# Side-chain swaps in a minibinder against an integron-associated effector binding protein

The target was an integron-associated effector binding protein domain-containing protein from Flavobacteriaceae.

Target sequence, possibly a single domain: MEQKPTFLDTITGDFLLIKEVVITQDTTYSGLREQFPTHKIWEVGTGYYWIYFDQCFFEGRLFSVALCFKGEHLFSIEFSMDERQTSWEDWSETYELQTEKYYKQWLTSQIGEVPSFDWGKVGVHYDRKGGSTFMWVTYKR

Starting binder sequence: SKLSFTAFKLALRGAMQGIPHGEFDEDLYEKIKNNSVEDVYDFLKKTYSSAQEIYAVLFGVLDKMEKDDSYYNEEAAKKIMSLLFQVWEANQ

In silico complex, binder last:
């Protein structure tokens, strides 16, 4: 095995989970809208803009990816592994906490034990208010 | 097209960002606990004039449940998240 495929270039911070596009620190909201005009978006009305990429395949798993922009600038990337849960009926906080632990282990297996890089940070968060557990990437400006 | 459940959970993050969170409304919290999602949704639609107002009041209940464990109720949280999903879907 010559080189392990990665979802994230740890030297540059380039995010590679979306097959059709490399997401970089310089990626803009209007640029992605032009390239992907039919993708689901949310224009929050507070200067934040979201675009969503569903069913991103990596290492035998499907991921959902949400890109958050503040104005034109990439603010954060949030992503989760697609789950068998199909509704809030199956949801539990215990499962989300287990997922948070699993995501931390998975990130370590992919990119090593790293809280931060020269270009930014990667982490995991369980958002109790929104009922979601996700991995995240942020960039230094 | 329609987002998967996982993708919607990420989309809910956008709704919480930058929208004002309302103050805790204990009567609404009790109504959520004691009524079906459908009945609470109908109440919210009649009571408030915009999705943003509905987000604000629901986020206020979620904030209280996060800050005060004596108010945390998993079934109420599931109902609130279902209500948020219905409001989001109706306004896309």
């Amino acid at each position: 095995m010559e080189q392990k495929p990665t979802f994230l270039d740890t030297i540059t911070g380039d995010f590679l989970l979306i097959k059709e596009v490399v997401i970089t620190q310089d990626t803009t909201y209007s640029g992605l809208r032009e390239q992907f005009p039919t993708h689901k978006i949310w224009e929050v009305g507070t200067g934040y803009y979201w675009i969503y990429f569903d069913q991103c395949f990596f290492e035998g798993r499907l991921f959902s990816v949400a890109l958050c922009f503040k104005g034109e600038h990439l603010f954060s990337i949030e992503f989760s592994m697609d789950e068998r849960q199909t509704s809030w009926e199956d949801w539990s906080e215990t499962y989300e906490l287990q997922t948070e632990k699993y995501y931390k282990q998975w990130l370590t297996s992919q990119i090593g034990e790293v809280p931060s890089f020269d270009w930014g940070k990667v982490g995991v968060h369980y958002d109790r208010k929104g009922g979601s557990t996700f991995m995240w990437v942020t960039y230094k400006r | 097209s329609k987002l998967s459940f996982t993708a919607f959970k990420l989309a809910l993050r956008g709704a919480m960002q930058g929208i004002p969170h309302g103050e805790f409304d204990e009567d609404l919290y009790e109504k959520i606990k004691n009524n079906s999602v459908e009945d609470v949704y109908d109440f919210l639609k009649k009571t408030y004039s915009s999705a943003q107002e509905i987000y604000a009041v629901l986020f206020g209940v979620l904030d209280k449940m996060e800050k005060d464990d004596s108010y945390y109720n998993e079934e109420a949280a599931k109902k609130i998240m279902s209500l948020l999903f219905q409001v989001w879907e109706a306004n896309q």

All structures were modeled, and every effect on binding is an estimate that has not been tested by experiment.

## Candidate 1: Tyr72Gly and Lys78Gly

The predicted effect of Tyr72Gly with Lys78Gly was to weaken binding. The binder's loop residue Tyr72 had rested against target Arg128, while Lys78, in helix 5, had touched target Trp91 and hydrogen-bonded to the Glu89 backbone. The glycines kept none of this, and either loss could have mattered. The starting design remained the current lead.

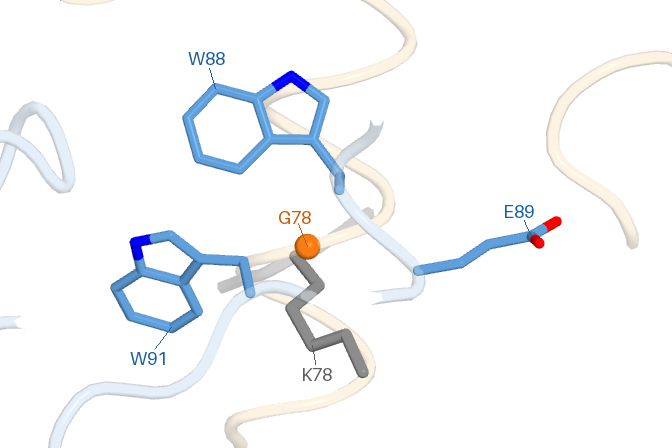
Lys78Gly, with the old side chain in gray, the new residue in orange and target Trp88, Glu89 and Trp91 in blue. Here and below, any dashes link polar atoms that lie close in one sampled model; the discussion ignores those that don't recur across predictions.

## Candidate 2: Tyr72Glu and Glu74Asp

Tyr72Glu with Glu74Asp was expected to leave the binder less able to bind. Glu74, in helix 5, had lain against target Trp91 and Ser92 and hydrogen-bonded to the Glu93 backbone. Aspartate, one carbon shorter, apparently could not reach them, and Glu72 held no lasting contact either. Neither swap was kept.

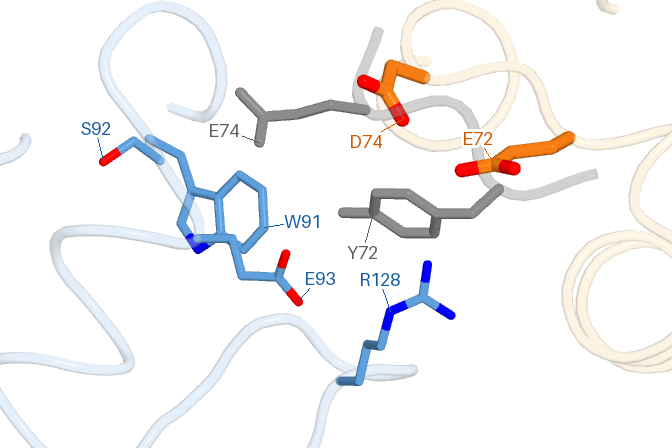
Glu74Asp and Tyr72Glu beside target Trp91, Ser92, Glu93 and Arg128.

## Candidate 3: Ala11Arg and His21Gln

The computed binding call for Ala11Arg with His21Gln was a gain. In helix 1, Arg11 retained alanine's contact with target Tyr52 and added a salt bridge to Asp54, although binder Ser4 lost its hydrogen bonds to that aspartate. In a binder loop, Gln21 hydrogen-bonded to target Lys129, which histidine had only grazed. Either new polar pairing may have helped, and both swaps entered the current lead.

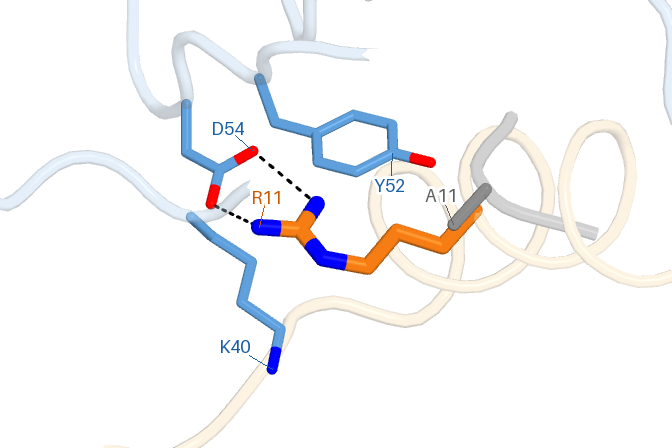
Ala11Arg with target Lys40, Tyr52 and Asp54.

## Candidate 4: Lys9Ile

The modeled affinity of Lys9Ile came out behind that of the current lead. Isoleucine preserved this helix 1 position's packing against target Trp88 and Ser132, but gave up the salt bridge to Glu96 and the hydrogen bond to the Gly131 backbone. The charged tip therefore seemed useful, and Lys9 stayed.

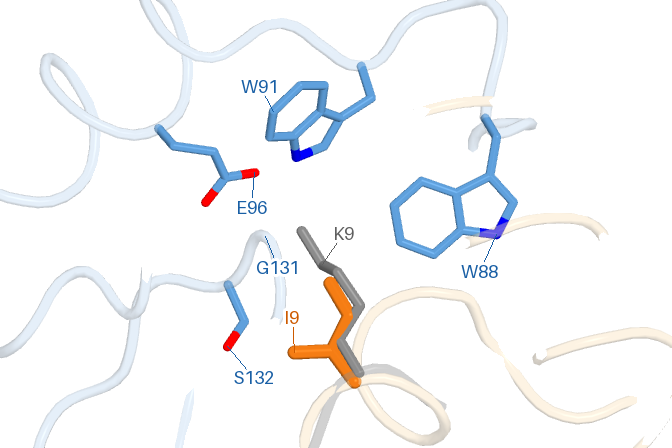
Lys9Ile among target Trp88, Glu96, Gly131 and Ser132.

## Candidate 5: Phe85Asn

Phe85Asn was predicted to leave binding about as it was. The helix 5 phenylalanine had leaned on target Trp88, which the smaller, polar asparagine scarcely reached. That ring contact appeared dispensable, but the swap offered no advantage and was set aside.

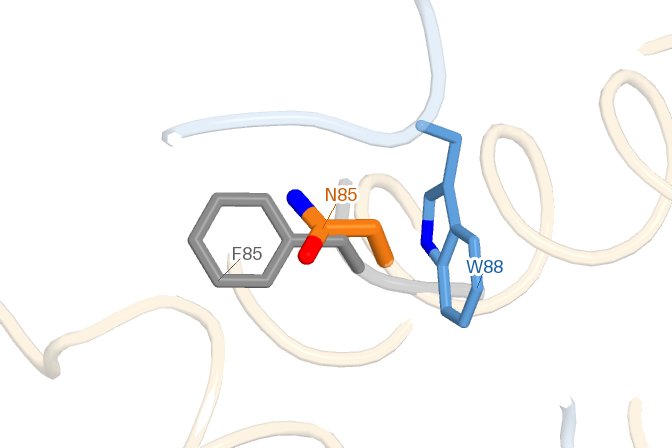
Phe85Asn next to target Trp88.

## Candidate 6: Lys78Gly and Met81Val

With Lys78Gly and Met81Val, the binder was expected to be less able to bind. Met81, in helix 5, had spanned target Trp88, Trp91, Gly130 and Gly131, whereas valine only brushed Gly130. Gly78 again lost the hydrogen bond to the target's Glu89 backbone. Shortening both side chains probably left the tryptophan patch poorly covered, and the pair was dropped.

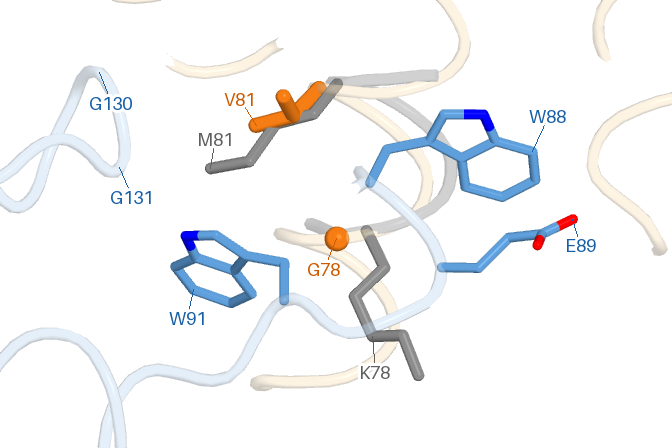
Met81Val and Lys78Gly with target Trp88, Glu89, Trp91 and Gly130.

## Candidate 7: Phe5Leu

For Phe5Leu, the predicted binding call was a large gain. Near the start of helix 1, phenylalanine had contacted target Thr86, Ser87 and Trp88; leucine met Gln85, Ser87 and Trp88. A smaller aliphatic group may have fitted this surface more comfortably, though the modest contact changes did not explain the size of the effect. Leu5 joined the current lead.

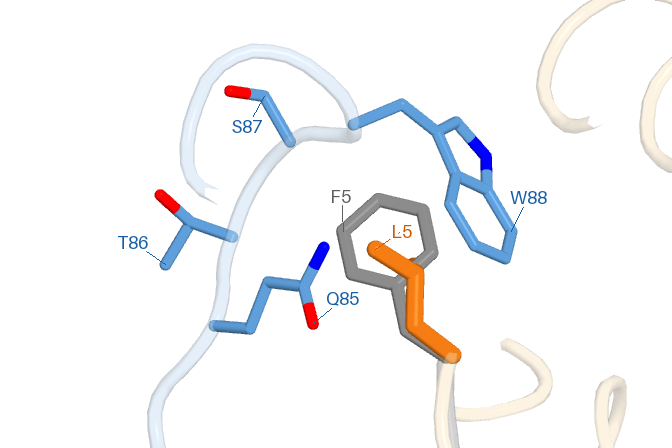
Phe5Leu against target Gln85, Thr86, Ser87 and Trp88.

## Candidate 8: Leu62Phe and Tyr72Trp

In computed affinity, Leu62Phe with Tyr72Trp came out roughly even with the current lead. Phe62, in helix 4, added target Gly130 to the existing Lys129 contact, and Trp72 reached beyond target Arg128 to Trp91 and Glu93. Binder Met16 meanwhile lost touch with target Gly130. The broader coverage brought no clear benefit and was not adopted.

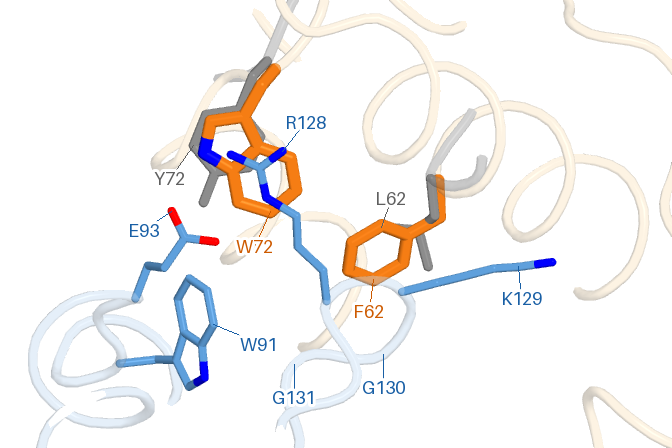
Tyr72Trp and Leu62Phe near target Trp91, Glu93, Arg128, Lys129 and Gly130.

## Candidate 9: Lys9Arg and Leu62Asp

What Lys9Arg and Leu62Asp did to modeled binding was weaken it. Arg9 kept the salt bridge to target Glu96 and added one to Glu83, while Asp62 gained a hydrogen bond to the target's Gly130 backbone. However, binder Met16 and Glu66 lost their packing on that target loop. The cost of partly burying a charge in place of leucine may have outweighed the new bonds. Both swaps were discarded.

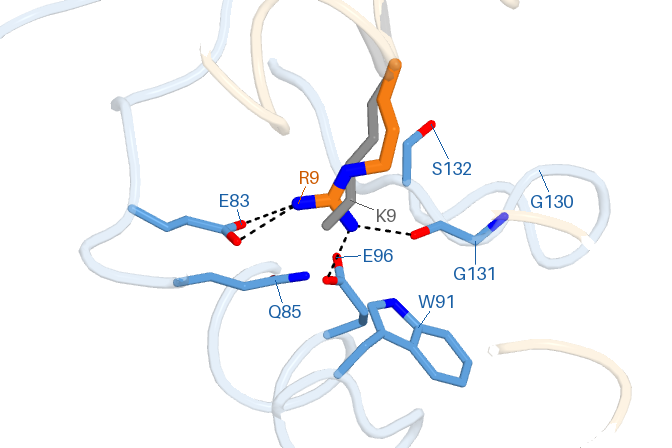
Lys9Arg with target Glu83, Glu96, Gly131 and Ser132.

## Candidate 10: Leu10Phe

Leu10Phe was expected to leave the binder about as able to bind as before. In helix 1, Leu10 had nestled against the target's strands, including Ser64, Ala66, Glu78, Phe79 and Phe134. Phenylalanine kept those, lost Val65 and added Tyr52 and Ser80. The site seemed to accept a larger hydrophobic group without rewarding it, and leucine stayed.

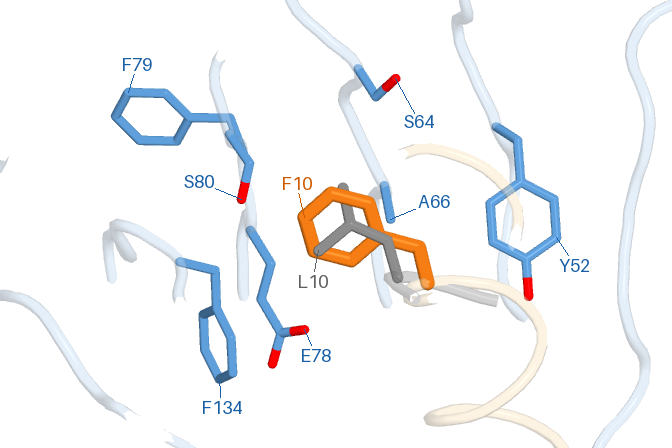
Leu10Phe among target Tyr52, Ser64, Ala66, Phe79 and Phe134.

## Candidate 11: Arg11Pro and Gly14Pro

The computed call for Arg11Pro with Gly14Pro was a large loss of binding. Pro11 gave up target Tyr52 and Asp54, and Pro14 replaced a backbone hydrogen bond to target Trp42 with packing against Trp42 and Trp50. The binder also shifted, taking Leu5 away from target Ser87 and Trp88. Proline lacks the amide hydrogen that helices rely on, so the pair plausibly distorted helix 1. Neither was kept.

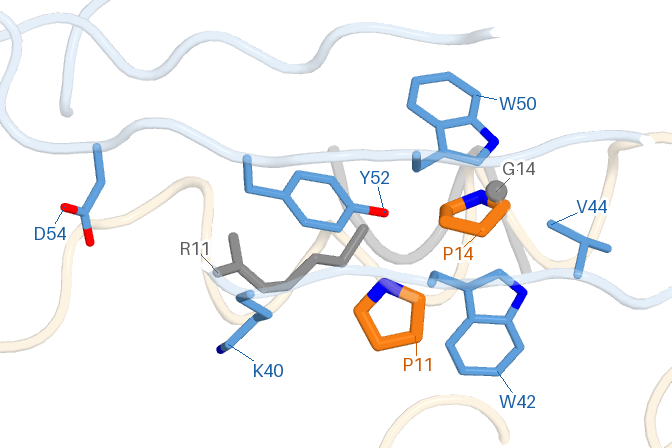
Gly14Pro and Arg11Pro with target Trp42, Trp50, Tyr52 and Asp54.

## Candidate 12: Leu62Lys and Tyr72Glu

The predicted affinity of Leu62Lys with Tyr72Glu fell far behind the current lead. Lys62 hydrogen-bonded to the backbone of target Arg128, and Glu72 traded tyrosine's packing for a salt bridge with that arginine. Yet binder Asp69 lost its own bridge there, and Glu72 sat near the negative target Glu93. Repulsion and competition for the arginine may have contributed. The current lead stood.

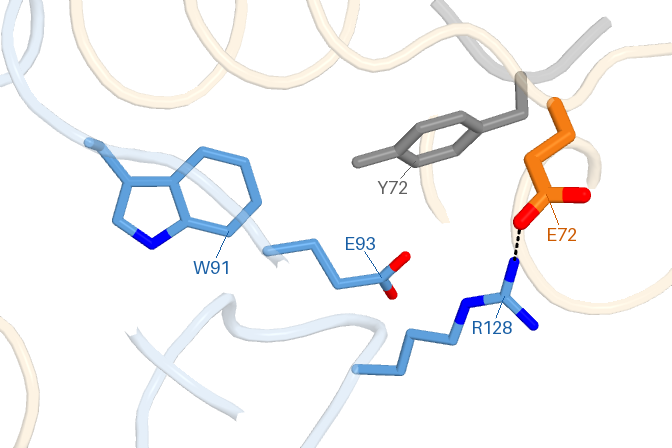
Tyr72Glu near target Trp91, Glu93 and Arg128.

## Candidate 13: Glu74Lys

Glu74Lys was predicted to weaken binding sharply. Lysine found no stable partner, forfeiting glutamate's contacts with target Trp91, Ser92 and the Glu93 backbone. Together with the earlier aspartate variant, this suggested that the site suited glutamate's combination of reach and acidity. Glu74 was retained.

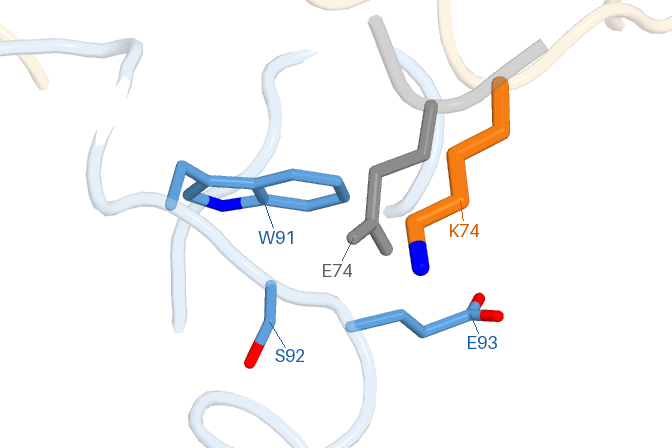
Glu74Lys beside target Trp91, Ser92 and Glu93.

## Candidate 14: Arg13Asn

The Arg13Asn variant was expected to be less able to bind. From helix 1, arginine had formed salt bridges with target Glu78 and Asp127. Asparagine still touched target Phe134 and hydrogen-bonded to Glu78, but a short, neutral side chain was presumably a poorer match for the acidic pair. Arg13 stayed.

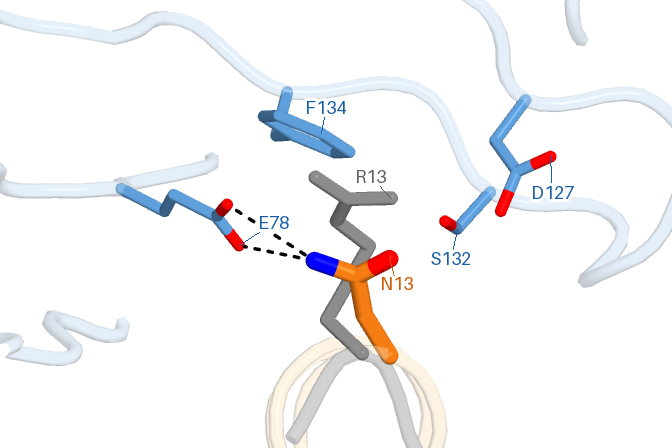
Arg13Asn with target Glu78, Asp127 and Phe134.

## Candidate 15: Leu5Phe and Leu10Val

The modeled binding call for Leu5Phe with Leu10Val was a large loss. Of the target strand surface that Leu10 had covered, valine reached only Ala66. Phe5 added target Thr86 and Trp91, but reversed a swap that had been strongly favorable alone. That reversal probably contributed, leaving valine's share uncertain. Both leucines were kept.

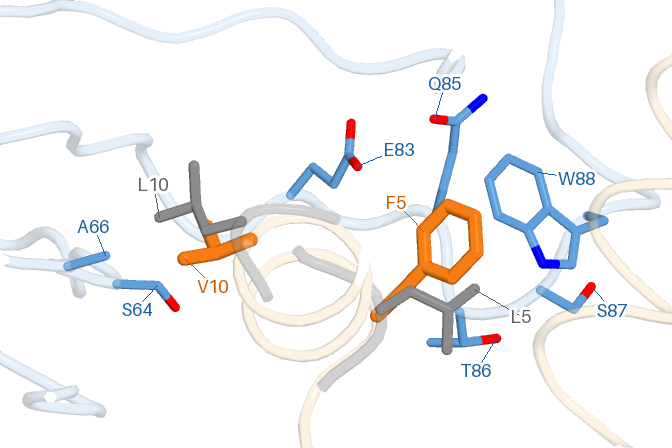
Leu5Phe and Leu10Val with target Ser64, Ala66, Gln85, Thr86 and Trp88.

## Candidate 16: Arg11Tyr and Asp63Thr

Set against the current lead, Arg11Tyr with Asp63Thr came out behind in predicted affinity. Tyr11 lay against target Trp42 and Tyr52 but could not form the salt bridge to Asp54. In helix 4, Thr63 hydrogen-bonded to target Lys129, which aspartate had hardly touched. The lost bridge was a plausible cause, and neither swap went forward.

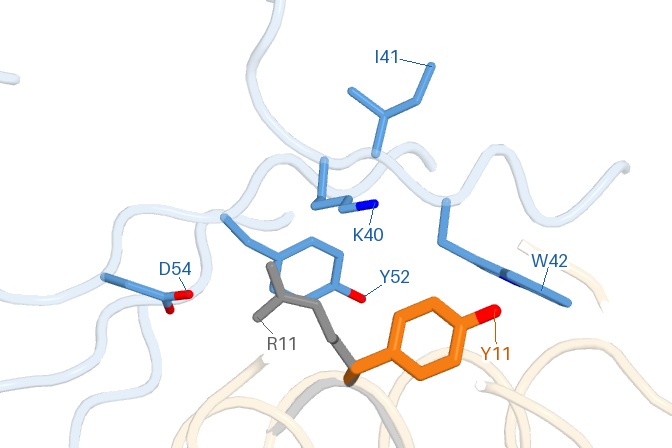
Arg11Tyr among target Trp42, Tyr52 and Asp54.

## Candidate 17: Phe85Ile

The computed effect of Phe85Ile was to weaken binding greatly. Isoleucine still contacted target Trp88, although binder Ser82 lost that residue and binder Met81 lost target Trp91. Since asparagine had been tolerated here, removing the ring was an unlikely explanation. Isoleucine's branching near the backbone may instead have disturbed its helix 5 neighbors. Phe85 stayed.

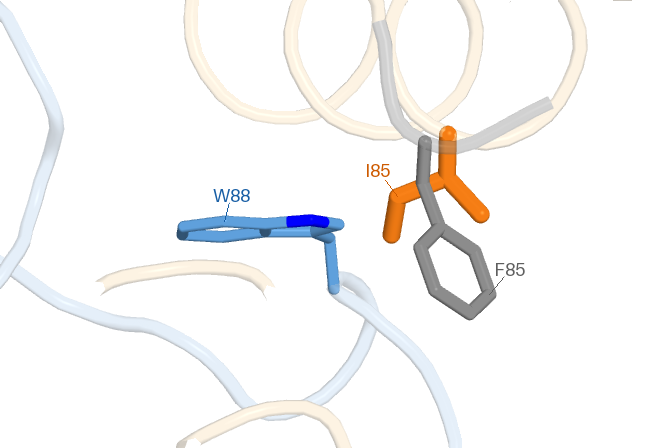
Phe85Ile next to target Trp88.

## Candidate 18: Ala15Leu and Trp88Tyr

Ala15Leu with Trp88Tyr was expected to leave the binder better able to bind. In helix 1, Leu15 settled against target Trp42, which alanine had only skimmed. The binder's own Trp88, in helix 5, had made no lasting contact; tyrosine there grazed target Lys40, and binder Gln92 gained a hydrogen bond to that lysine. Better hydrophobic cover or the new bond could have helped. Both swaps entered the current lead.

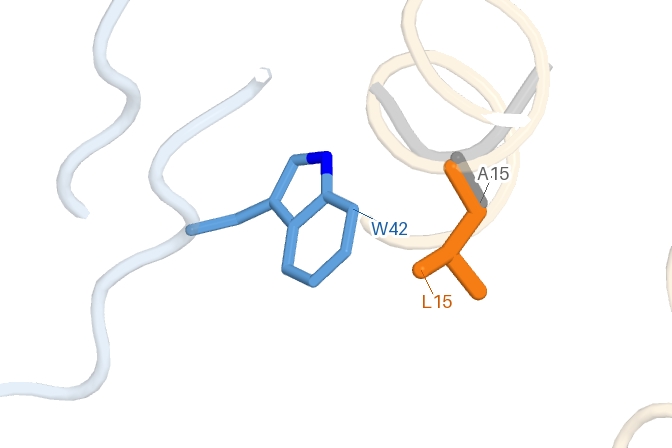
Ala15Leu beside target Trp42.

## Candidate 19: Glu75Arg

The predicted binding call for Glu75Arg was essentially no change. Glu75, in helix 5, had sat near the similarly charged target Glu89. Arginine removed that pairing but formed no steady contact, suggesting that the repulsion had cost little. The swap was not kept.

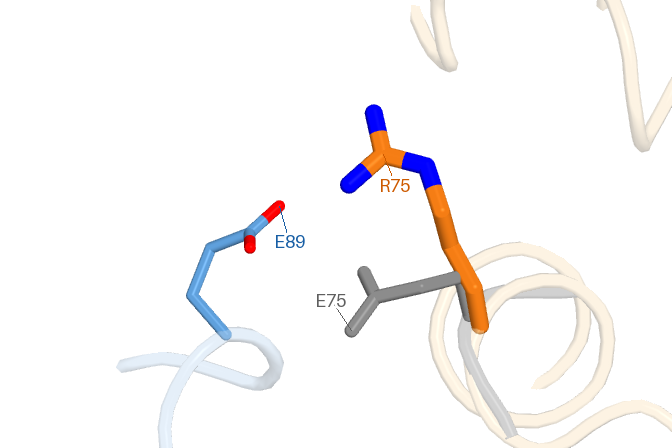
Glu75Arg near target Glu89.

## The final design

Candidate 18 was the best overall, carrying Phe5Leu, Ala11Arg, Ala15Leu, His21Gln and Trp88Tyr. Its predicted binding ranked far above the start, and its interface was modeled with confidence.

Final binder sequence: SKLSLTAFKLRLRGLMQGIPQGEFDEDLYEKIKNNSVEDVYDFLKKTYSSAQEIYAVLFGVLDKMEKDDSYYNEEAAKKIMSLLFQVYEANQ

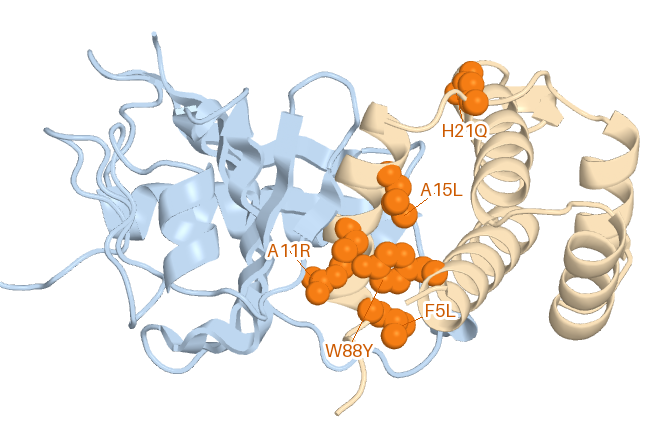
The final complex, with the target in pale blue, the binder in pale orange and side chains that differ from the start as orange spheres.

## What the target wants from a binder

The predictions favored a helix 1 that combined hydrophobic packing with positive charges. Leucine clearly beat phenylalanine at binder position 5, while either suited position 10 against the target's strands. Binder Lys9 paired with target Glu83 and Glu96, and binder Arg13 with target Glu78 and Asp127; the neutral replacement tried at each fared worse. Arg11 facing target Asp54, Leu15 on target Trp42 and the loop's Gln21 at target Lys129 were also favored, though only within paired swaps.

In helix 5, the models favored glutamate at position 74 and, on evidence from paired swaps, the long side chains of Lys78 and Met81 over the target's Trp88 and Trp91 patch. Beside target Arg128 and Lys129, designs with hydrophobic or aromatic residues at binder positions 62 and 72 ranked above those with charges there.

The predictions argued against prolines within helix 1, shortening the contacting side chains at 74, 78 and 81, lysine at 74 and isoleucine at 85. Extra bulk or an additional salt bridge did not reliably improve computed binding, particularly when neighboring contacts were lost in exchange.